Client: My target is a glutaredoxin family protein from a Chloroflexota bacterium, with this sequence: MSMKEVKIYSTPYCPWCKKTKKLLEDNGITYQDFDVAADRTAREEMISKAGQMAVPVIEIDGDFAIGYDEGWLTQKRGL

The starting antibody Fv, numbered sequentially along each chain, is: VH: QVQLVQSGAEVKKPGASVKVSCKASGYTFTKYPTSWVRQAPGQGLEWMGVIIPGDTPHYAQKLQGRVTMTTDTSTSTAYMELRSLRSDDTAVYYCARDRFFIMDVWGQGTTVTVSS VL: DIQMTQSPSSLSASVGDRVTITCRASEDISGMLSWYQQKPGKAPKLLIYAADKLHTGVPSRFSGSGSGTDFTLTISSLQPEDFATYYCQQSLSEFTFGQGTKLEIK

Here is the predicted structure of the unmutated complex.
Amino acid sequence: MSMKEVKIYSTPYCPWCKKTKKLLEDNGITYQDFDVAADRTAREEMISKAGQMAVPVIEIDGDFAIGYDEGWLTQKRGL
Amino acid sequence: QVQLVQSGAEVKKPGASVKVSCKASGYTFTKYPTSWVRQAPGQGLEWMGVIIPGDTPHYAQKLQGRVTMTTDTSTSTAYMELRSLRSDDTAVYYCARDRFFIMDVWGQGTTVTVSS
Amino acid sequence: DIQMTQSPSSLSASVGDRVTITCRASEDISGMLSWYQQKPGKAPKLLIYAADKLHTGVPSRFSGSGSGTDFTLTISSLQPEDFATYYCQQSLSEFTFGQGTKLEIK
């Protein structure tokens, strides 16, 4: 029953990360924010799971998006 | 075919402002941030800031308060304005398409000379 | 801020040589590092991203390696068109560039 877990791997200086968080917040979507600049464990988890060293990485129910993708986020929240 | 074309060279006096344009073509302008980078004569590269079209820019701390970055999505053009110019602002100013903090396409550069 | 220090500041090498340029970050950046080439009077050009991934159209004689704080750009067989200045850039926090390495061909 934990089907709506949203995780974002981000940095505080990343413009796309800020835009992604705002999109989630504007749509009432709760998310867990992992600061990969400060948290090396989260950074390695992001790299291991997503296969990329880029932010943002957004995980919803085991699926990943890399970068800001409003269409993907809209479709995933409608599941 | 992806291309960034910048406005021409500028000569300014200390205390003036300069506004450099950067016209994008060959890609969806609103899908990519535009970063600005400058290079003083004989020096390395210095990142100035980044803007997502239709959003608030993020400026390098050193330039906060003197720089404004804007976009015009109808013309696919990014702008960078630097105010209160000093002689150490003399540089070549580049725009670049930013993807995941990687600048994969660069404009040709705009030389700005600030002299008394 | 994360400081990026390149070594050497300049070097001379012959066509066909293997060339190695290093970049050190002041703190652990994992593999969030890019390499750029800049020729005189030209804009920088992306070579390597994510420490070791070759950008589209870049010759395979260029390679990157490293993780954490120590990174290397290697040119396996130097060509006349490779004389340039090379910059590393960290992408973890407020993009900083190394000071550059000037490669001269003799």

Consultant: All the structures and binding effects we discuss come from computation rather than experiment.

Client: The first candidate carries L:p.Met32Thr. I write L: for the light chain and H: for the heavy, leaving target residues unprefixed. What happens?

Consultant: Predicted affinity is higher than for the starting design. In CDR-L1, the short threonine rests against the target's Met53, as the methionine did. Elsewhere, L:Ser93 gains a hydrogen bond to Tyr13 and L:Phe95 packs against that ring, while H:Ile52 loses Lys19. A smaller side chain may let the neighboring CDR-L3 settle closer. This becomes the best design so far.

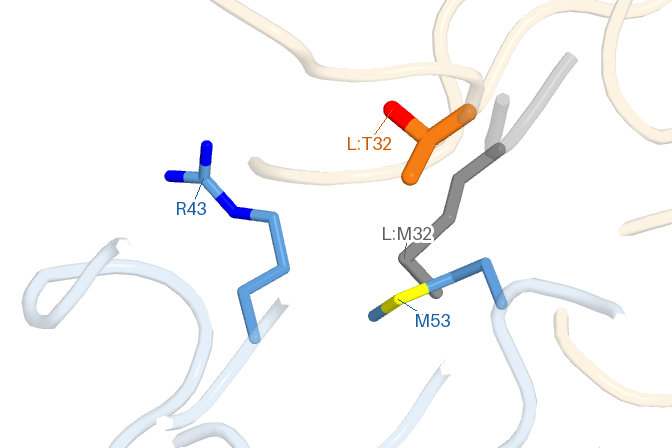
L:p.Met32Thr beside the target's Arg43 and Met53, with the old side chain gray, the new one orange and target residues blue. The close-ups each come from a single predicted structure, whose polar contacts are dashed; the text counts only contacts that most of the models share.

Client: What does H:p.Asp55Phe do on top of that?

Consultant: It is expected to hurt. This CDR-H2 aspartate forms a salt bridge with Lys19, whereas phenylalanine lies against Lys18, Lys19 and Lys22. A ring can cover the hydrocarbon stems of lysines but cannot balance their charge, which probably makes it the poorer partner. The aspartate stays.

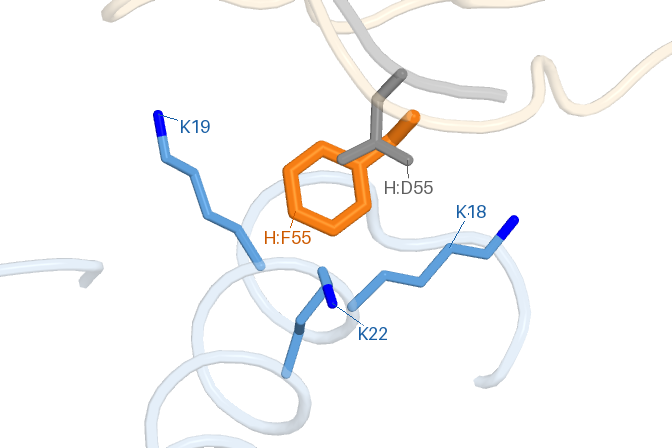
H:p.Asp55Phe near Lys18, Lys19 and Lys22, with the old binder laid onto the new pose.

Client: And H:p.His58Ile, in the same loop?

Consultant: That candidate is superior by the score. Histidine packs on Tyr13 and hydrogen-bonds to Lys18. Isoleucine gives up the bond but spreads over Tyr13, Cys14 and Pro15, a largely nonpolar patch where a loop meets a helix. H:Ile52 also regains Lys19, although H:Asp55 loses its salt bridge. The broader packing plausibly outweighs the polar losses, and H:Ile58 joins L:Thr32 in the best design so far.

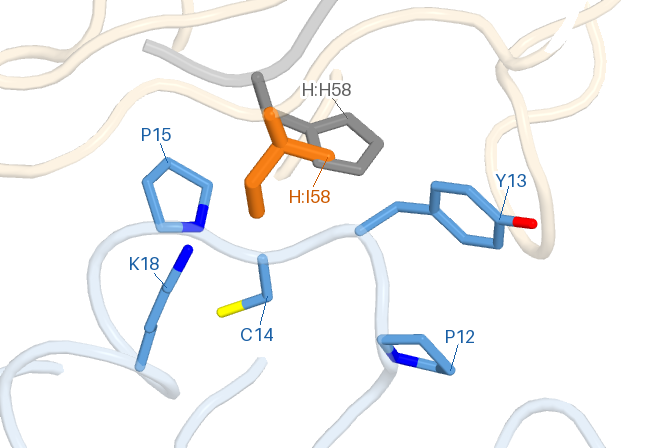
H:p.His58Ile with the target's Tyr13, Cys14, Pro15 and Lys18.

Client: How does L:p.Glu94Asp compare?

Consultant: Predicted affinity is essentially unchanged. Both acids sit against Tyr13 from CDR-L3. H:Trp47 picks up Tyr13 as L:Ser93 lets go of it, H:Phe101 reaches Pro15, and the H:Asp55 salt bridge returns. These shifts bring no net benefit, so the glutamate remains.

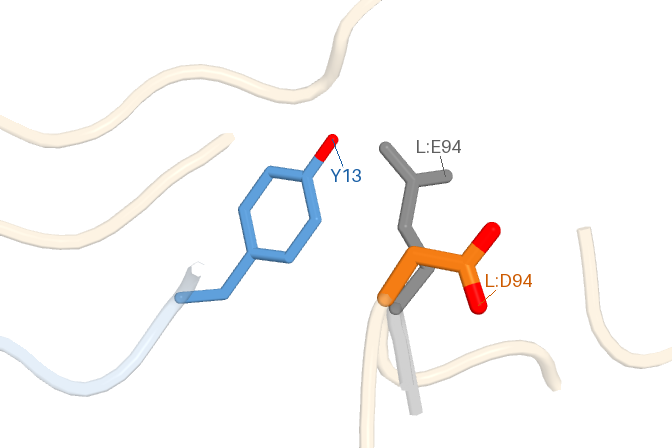
L:p.Glu94Asp next to the target's Tyr13.

Client: What about H:p.Pro33Ala together with H:p.Pro57Ile?

Consultant: The pair is expected to help. In CDR-H1, H:Pro33 packs on Pro15 and Trp16, while alanine only grazes Trp16. In CDR-H2, H:Pro57 hardly reaches Lys18, but isoleucine makes a backbone hydrogen bond with it. H:Thr56 gains Pro15, and H:Ile58 loses Cys14.

Removing proline frees the backbone, which may let CDR-H2 fit the target's helix more closely. Neither replacement appears alone, so I cannot divide the credit. Both enter the best design so far.

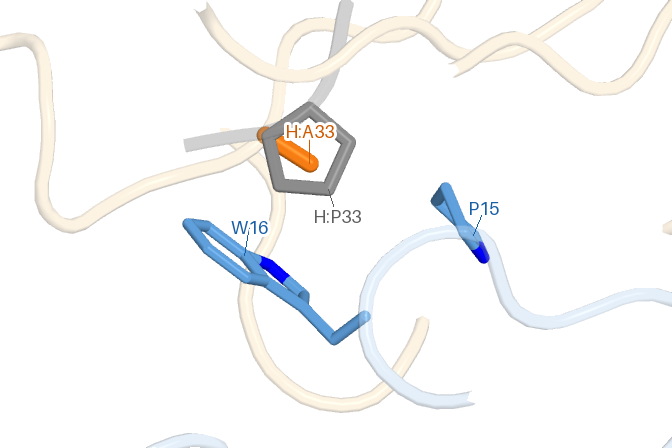
H:p.Pro33Ala facing the target's Pro15 and Trp16.

Client: Moving to CDR-H3, how does H:p.Phe101Trp fare?

Consultant: It is level with the best design so far by the score. Phenylalanine contacts Tyr13, Cys14 and Val55. The larger tryptophan keeps Val55 and trades the other two for Met53, while H:Ile58 picks up Cys14. This hydrophobic surface seems to accommodate either ring, and phenylalanine is retained.

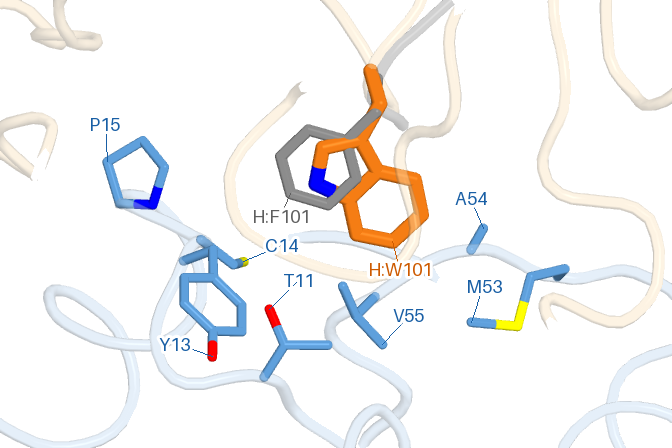
H:p.Phe101Trp among the target's Tyr13, Cys14, Met53 and Val55.

Client: What is the prediction for H:p.Lys31Asn?

Consultant: It is expected neither to help nor to hurt. Lysine and asparagine both only brush Trp16 from CDR-H1, and the one contact gained is between H:Ile58 and Cys14. The position is probably too peripheral for this loss of charge to matter. The replacement is set aside.

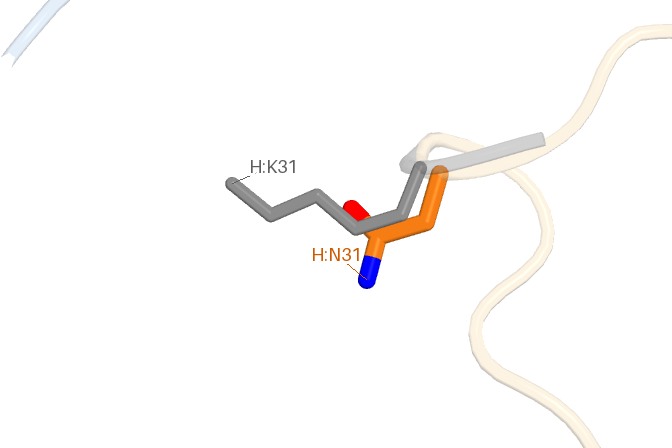
H:p.Lys31Asn, with no target residue close enough to be drawn.

Client: Suppose the light chain takes L:p.Leu92Phe.

Consultant: Predicted affinity is much lower. This CDR-L3 leucine nestles against Ala37, Arg43 and Met53, and phenylalanine touches the same three. Around it, L:Ser30 gains Met53, but L:Asp28 loses its packing on Arg40 and its salt bridge with Arg43, and H:Phe100 loses Ala54. My inference is that the rigid ring fits poorly and displaces the surrounding loops. Leucine stays.

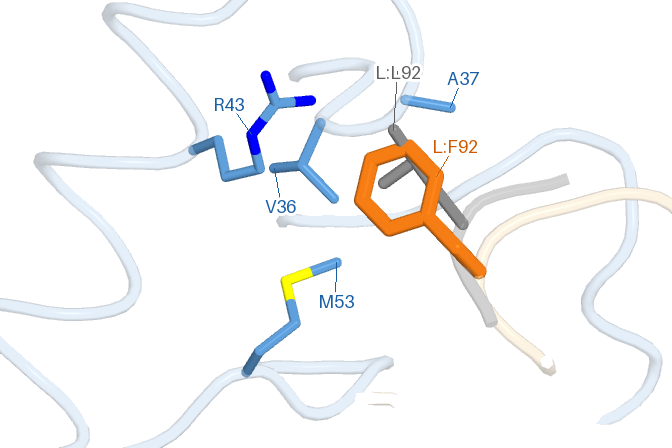
L:p.Leu92Phe with the target's Ala37, Arg43 and Met53.

Client: How about combining H:p.Phe100Glu with L:p.Thr32Trp?

Consultant: Together they leave predicted affinity about where it was. H:Phe100, in CDR-H3, covers Ala54, Ile66 and Gly67, a nonpolar area that glutamate merely skims. Meanwhile, tryptophan extends the L:32 contact from Met53 alone to Arg43, Met46 and Ile47 as well, and H:Ile58 gains Cys14. A loss on one chain may cancel a gain on the other, but the pair cannot establish that. Neither is carried forward.

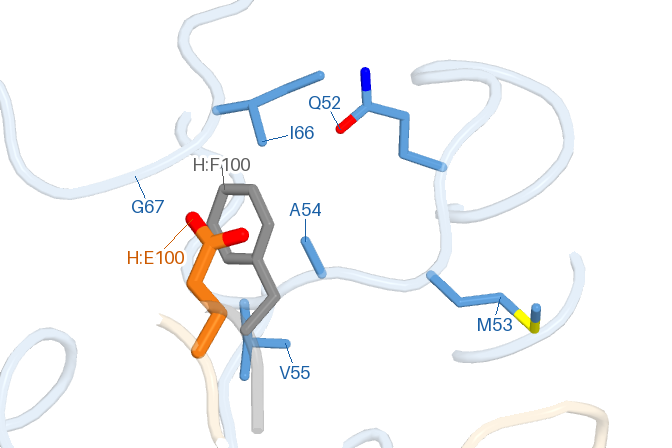
H:p.Phe100Glu near the target's Ala54, Val55, Ile66 and Gly67.

Client: Returning to CDR-H2, what does H:p.Ile58Gln give?

Consultant: A tie by the score. Glutamine keeps Tyr13, gives up Pro15 and hydrogen-bonds to Lys18, while L:Asp28 loses its salt bridge with Arg43. So the position need not be hydrophobic. Histidine made the same contacts in an earlier background, and contacts alone do not explain why it trailed isoleucine when glutamine does not. We keep isoleucine.

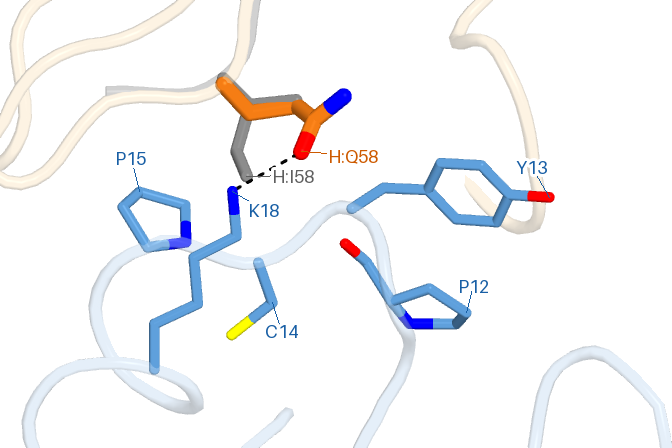
H:p.Ile58Gln beside the target's Tyr13, Pro15 and Lys18.

Client: And H:p.Ile52Leu with H:p.Phe101Asn?

Consultant: This candidate is inferior by the score. Leucine preserves the CDR-H2 contacts with Pro15, Trp16 and Lys19. Asparagine, however, only skirts Tyr13, Cys14 and Val55, where the ring packed. H:Phe100 also exchanges Ala54 for Trp16, and H:Ile58 gains Cys14. Losing the aromatic ring is the likelier cause, though the leucine may contribute. Both replacements are dropped.

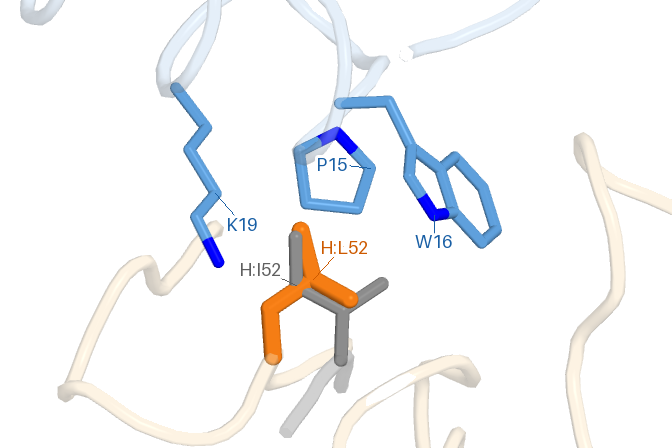
H:p.Ile52Leu against the target's Pro15, Trp16 and Lys19.

Client: What happens with L:p.Glu94Ala?

Consultant: There is no appreciable change in predicted affinity. Alanine still touches Tyr13, suggesting that this contact needs neither the acid nor a long side chain. The salt bridge from L:Asp28 to Arg43 disappears without evident cost. The best design so far stands.

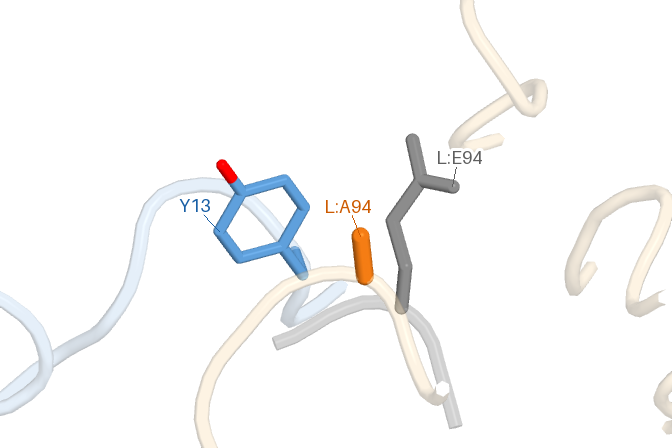
L:p.Glu94Ala alongside the target's Tyr13.

Client: How does L:p.Leu92Arg come out?

Consultant: It is expected to hurt badly. The complex cannot be modelled reliably, so there are no new contacts to set against leucine's with Ala37, Arg43 and Met53. A long, positive side chain may both crowd the site and repel Arg43, but that is only chemical reasoning. It is not adopted.

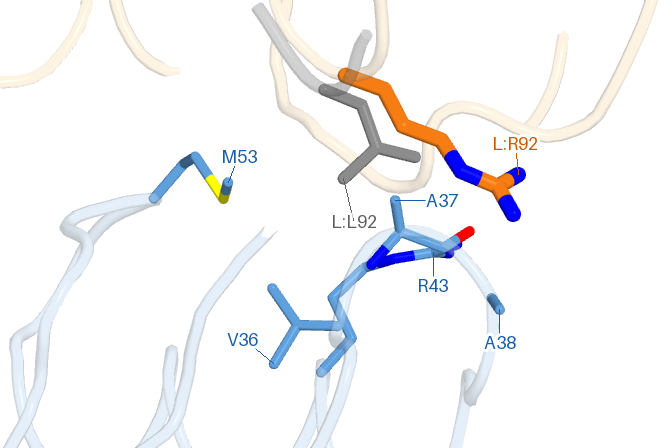
L:p.Leu92Arg near Ala37, Arg43 and Met53, with the variant laid onto the earlier design's pose.

Client: And L:p.Leu92Ser?

Consultant: By the score, it is far inferior. Serine hydrogen-bonds to Arg43, and L:Ser30 gains packing on that arginine, but leucine's three packing contacts are gone. A small polar group apparently cannot make up for the nonpolar bulk, so leucine is kept.

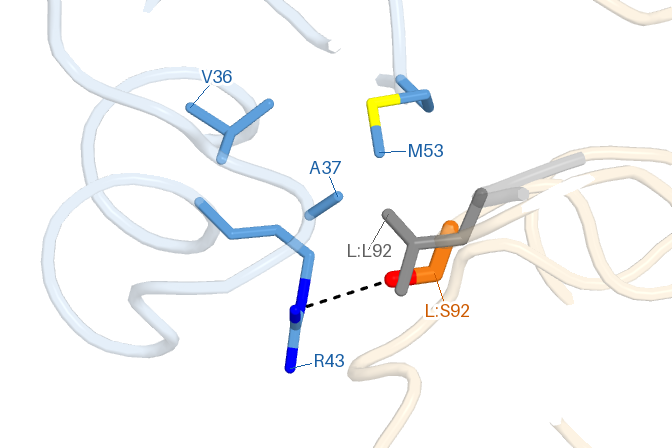
L:p.Leu92Ser with the target's Ala37, Arg43 and Met53.

Client: What about L:p.Glu94Leu?

Consultant: Its expected effect is neutral. Leucine leans on Tyr13 as glutamate does. L:Ser30 gains a hydrogen bond to Glu44, and L:Asp28 loses its salt bridge with Arg43. With acidic, small and hydrophobic residues all comparable, L:94 looks permissive. There is no reason to replace the glutamate.

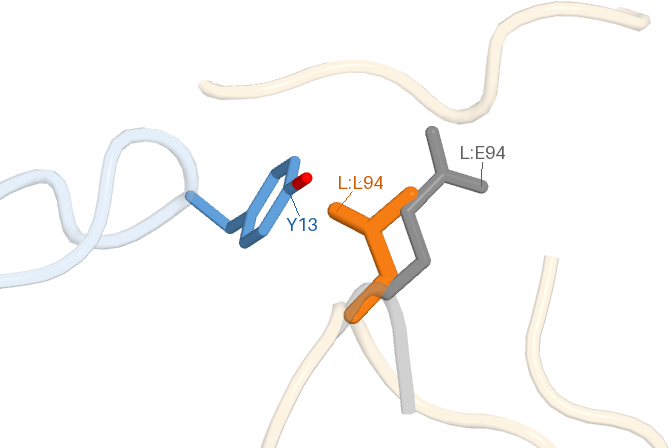
L:p.Leu92's neighbor replacement L:p.Glu94Leu beside the target's Tyr13.

Client: What does L:p.Leu92Asp do?

Consultant: Predicted affinity is far lower, and the binding arrangement is too uncertain to read contacts from. An acid might seem a natural partner for Arg43, but it would also put charge against Ala37 and Met53, where leucine packs. Taken with phenylalanine, arginine and serine, this suggests that the site needs both nonpolar character and the proper shape. Leucine remains.

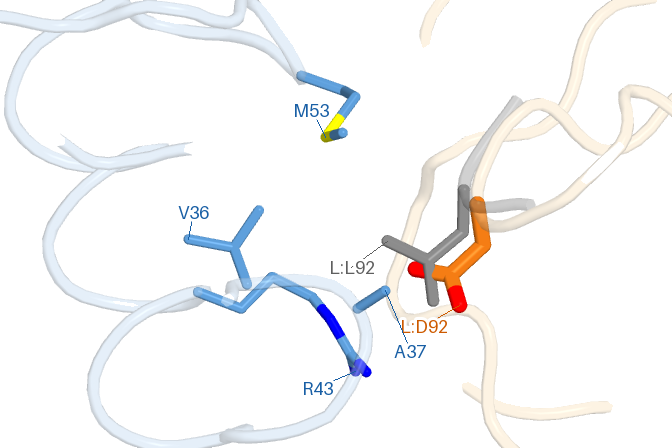
L:p.Leu92Asp near Ala37, Arg43 and Met53, with the variant laid onto the earlier design's pose.

Client: How do H:p.Ala33Tyr and H:p.Phe100His fare together?

Consultant: They are expected to hurt substantially. Where alanine only grazes Trp16, tyrosine packs on Pro15 and Trp16 and hydrogen-bonds to the Trp16 backbone. Histidine keeps Ala54 and bonds to the Val55 backbone, but loses phenylalanine's contacts with Ile66 and Gly67. Lost nonpolar cover or crowding by the tyrosine could be responsible, and I cannot separate them. Despite the added hydrogen bonds, neither is kept.

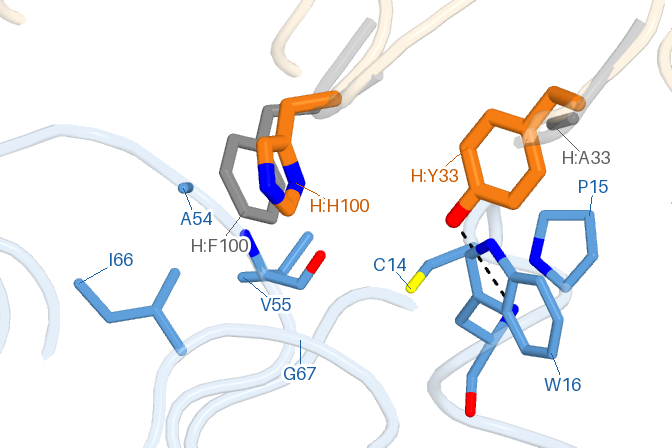
H:p.Ala33Tyr and H:p.Phe100His with the target's Pro15, Trp16, Ala54, Val55, Ile66 and Gly67.

Client: Which design is best overall?

Consultant: The one carrying L:p.Met32Thr, H:p.His58Ile, H:p.Pro33Ala and H:p.Pro57Ile. Its predicted affinity is much higher than the starting design's, with moderate confidence in the modelled interface. Its sequence is: VH: QVQLVQSGAEVKKPGASVKVSCKASGYTFTKYATSWVRQAPGQGLEWMGVIIPGDTIIYAQKLQGRVTMTTDTSTSTAYMELRSLRSDDTAVYYCARDRFFIMDVWGQGTTVTVSS VL: DIQMTQSPSSLSASVGDRVTITCRASEDISGTLSWYQQKPGKAPKLLIYAADKLHTGVPSRFSGSGSGTDFTLTISSLQPEDFATYYCQQSLSEFTFGQGTKLEIK

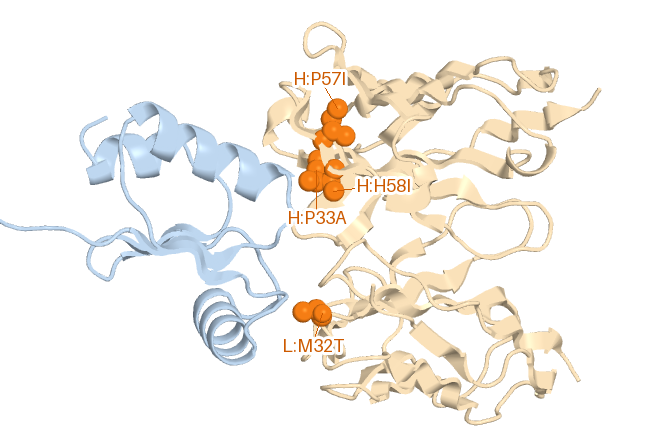
The whole final complex, with the target pale blue, the binder pale orange and side chains that differ from the start as orange spheres.

Client: So what does this target want from a binder?

Consultant: The predictions favor well-fitted nonpolar side chains at the core. The clearest case is leucine at L:92, against Ala37, Arg43 and Met53. They also support an aromatic ring at H:101 near Val55 and, less directly, phenylalanine at H:100 over Ala54, Ile66 and Gly67. Threonine is preferred to methionine at L:32, though tryptophan's neutral showing in a pair means small size may not be essential.

Around Tyr13, Pro15 and Lys18, they favor isoleucine or glutamine at H:58, and alanine at H:33 combined with isoleucine at H:57. H:Val50 and H:Ile52 supply further packing on Pro15. At the basic edges, aspartate is preferred to phenylalanine at H:55, and L:Asp28 pairs with Arg40 and Arg43, although individual salt bridges come and go at little apparent cost. H:31 and L:94 tolerate the replacements tried.

The predictions argue against charged, small polar or aromatic residues at L:92, against the H:Leu52 and H:Asn101 pair, and against H:Tyr33 with H:His100. On this surface, an added hydrogen bond is not expected to make up reliably for lost packing.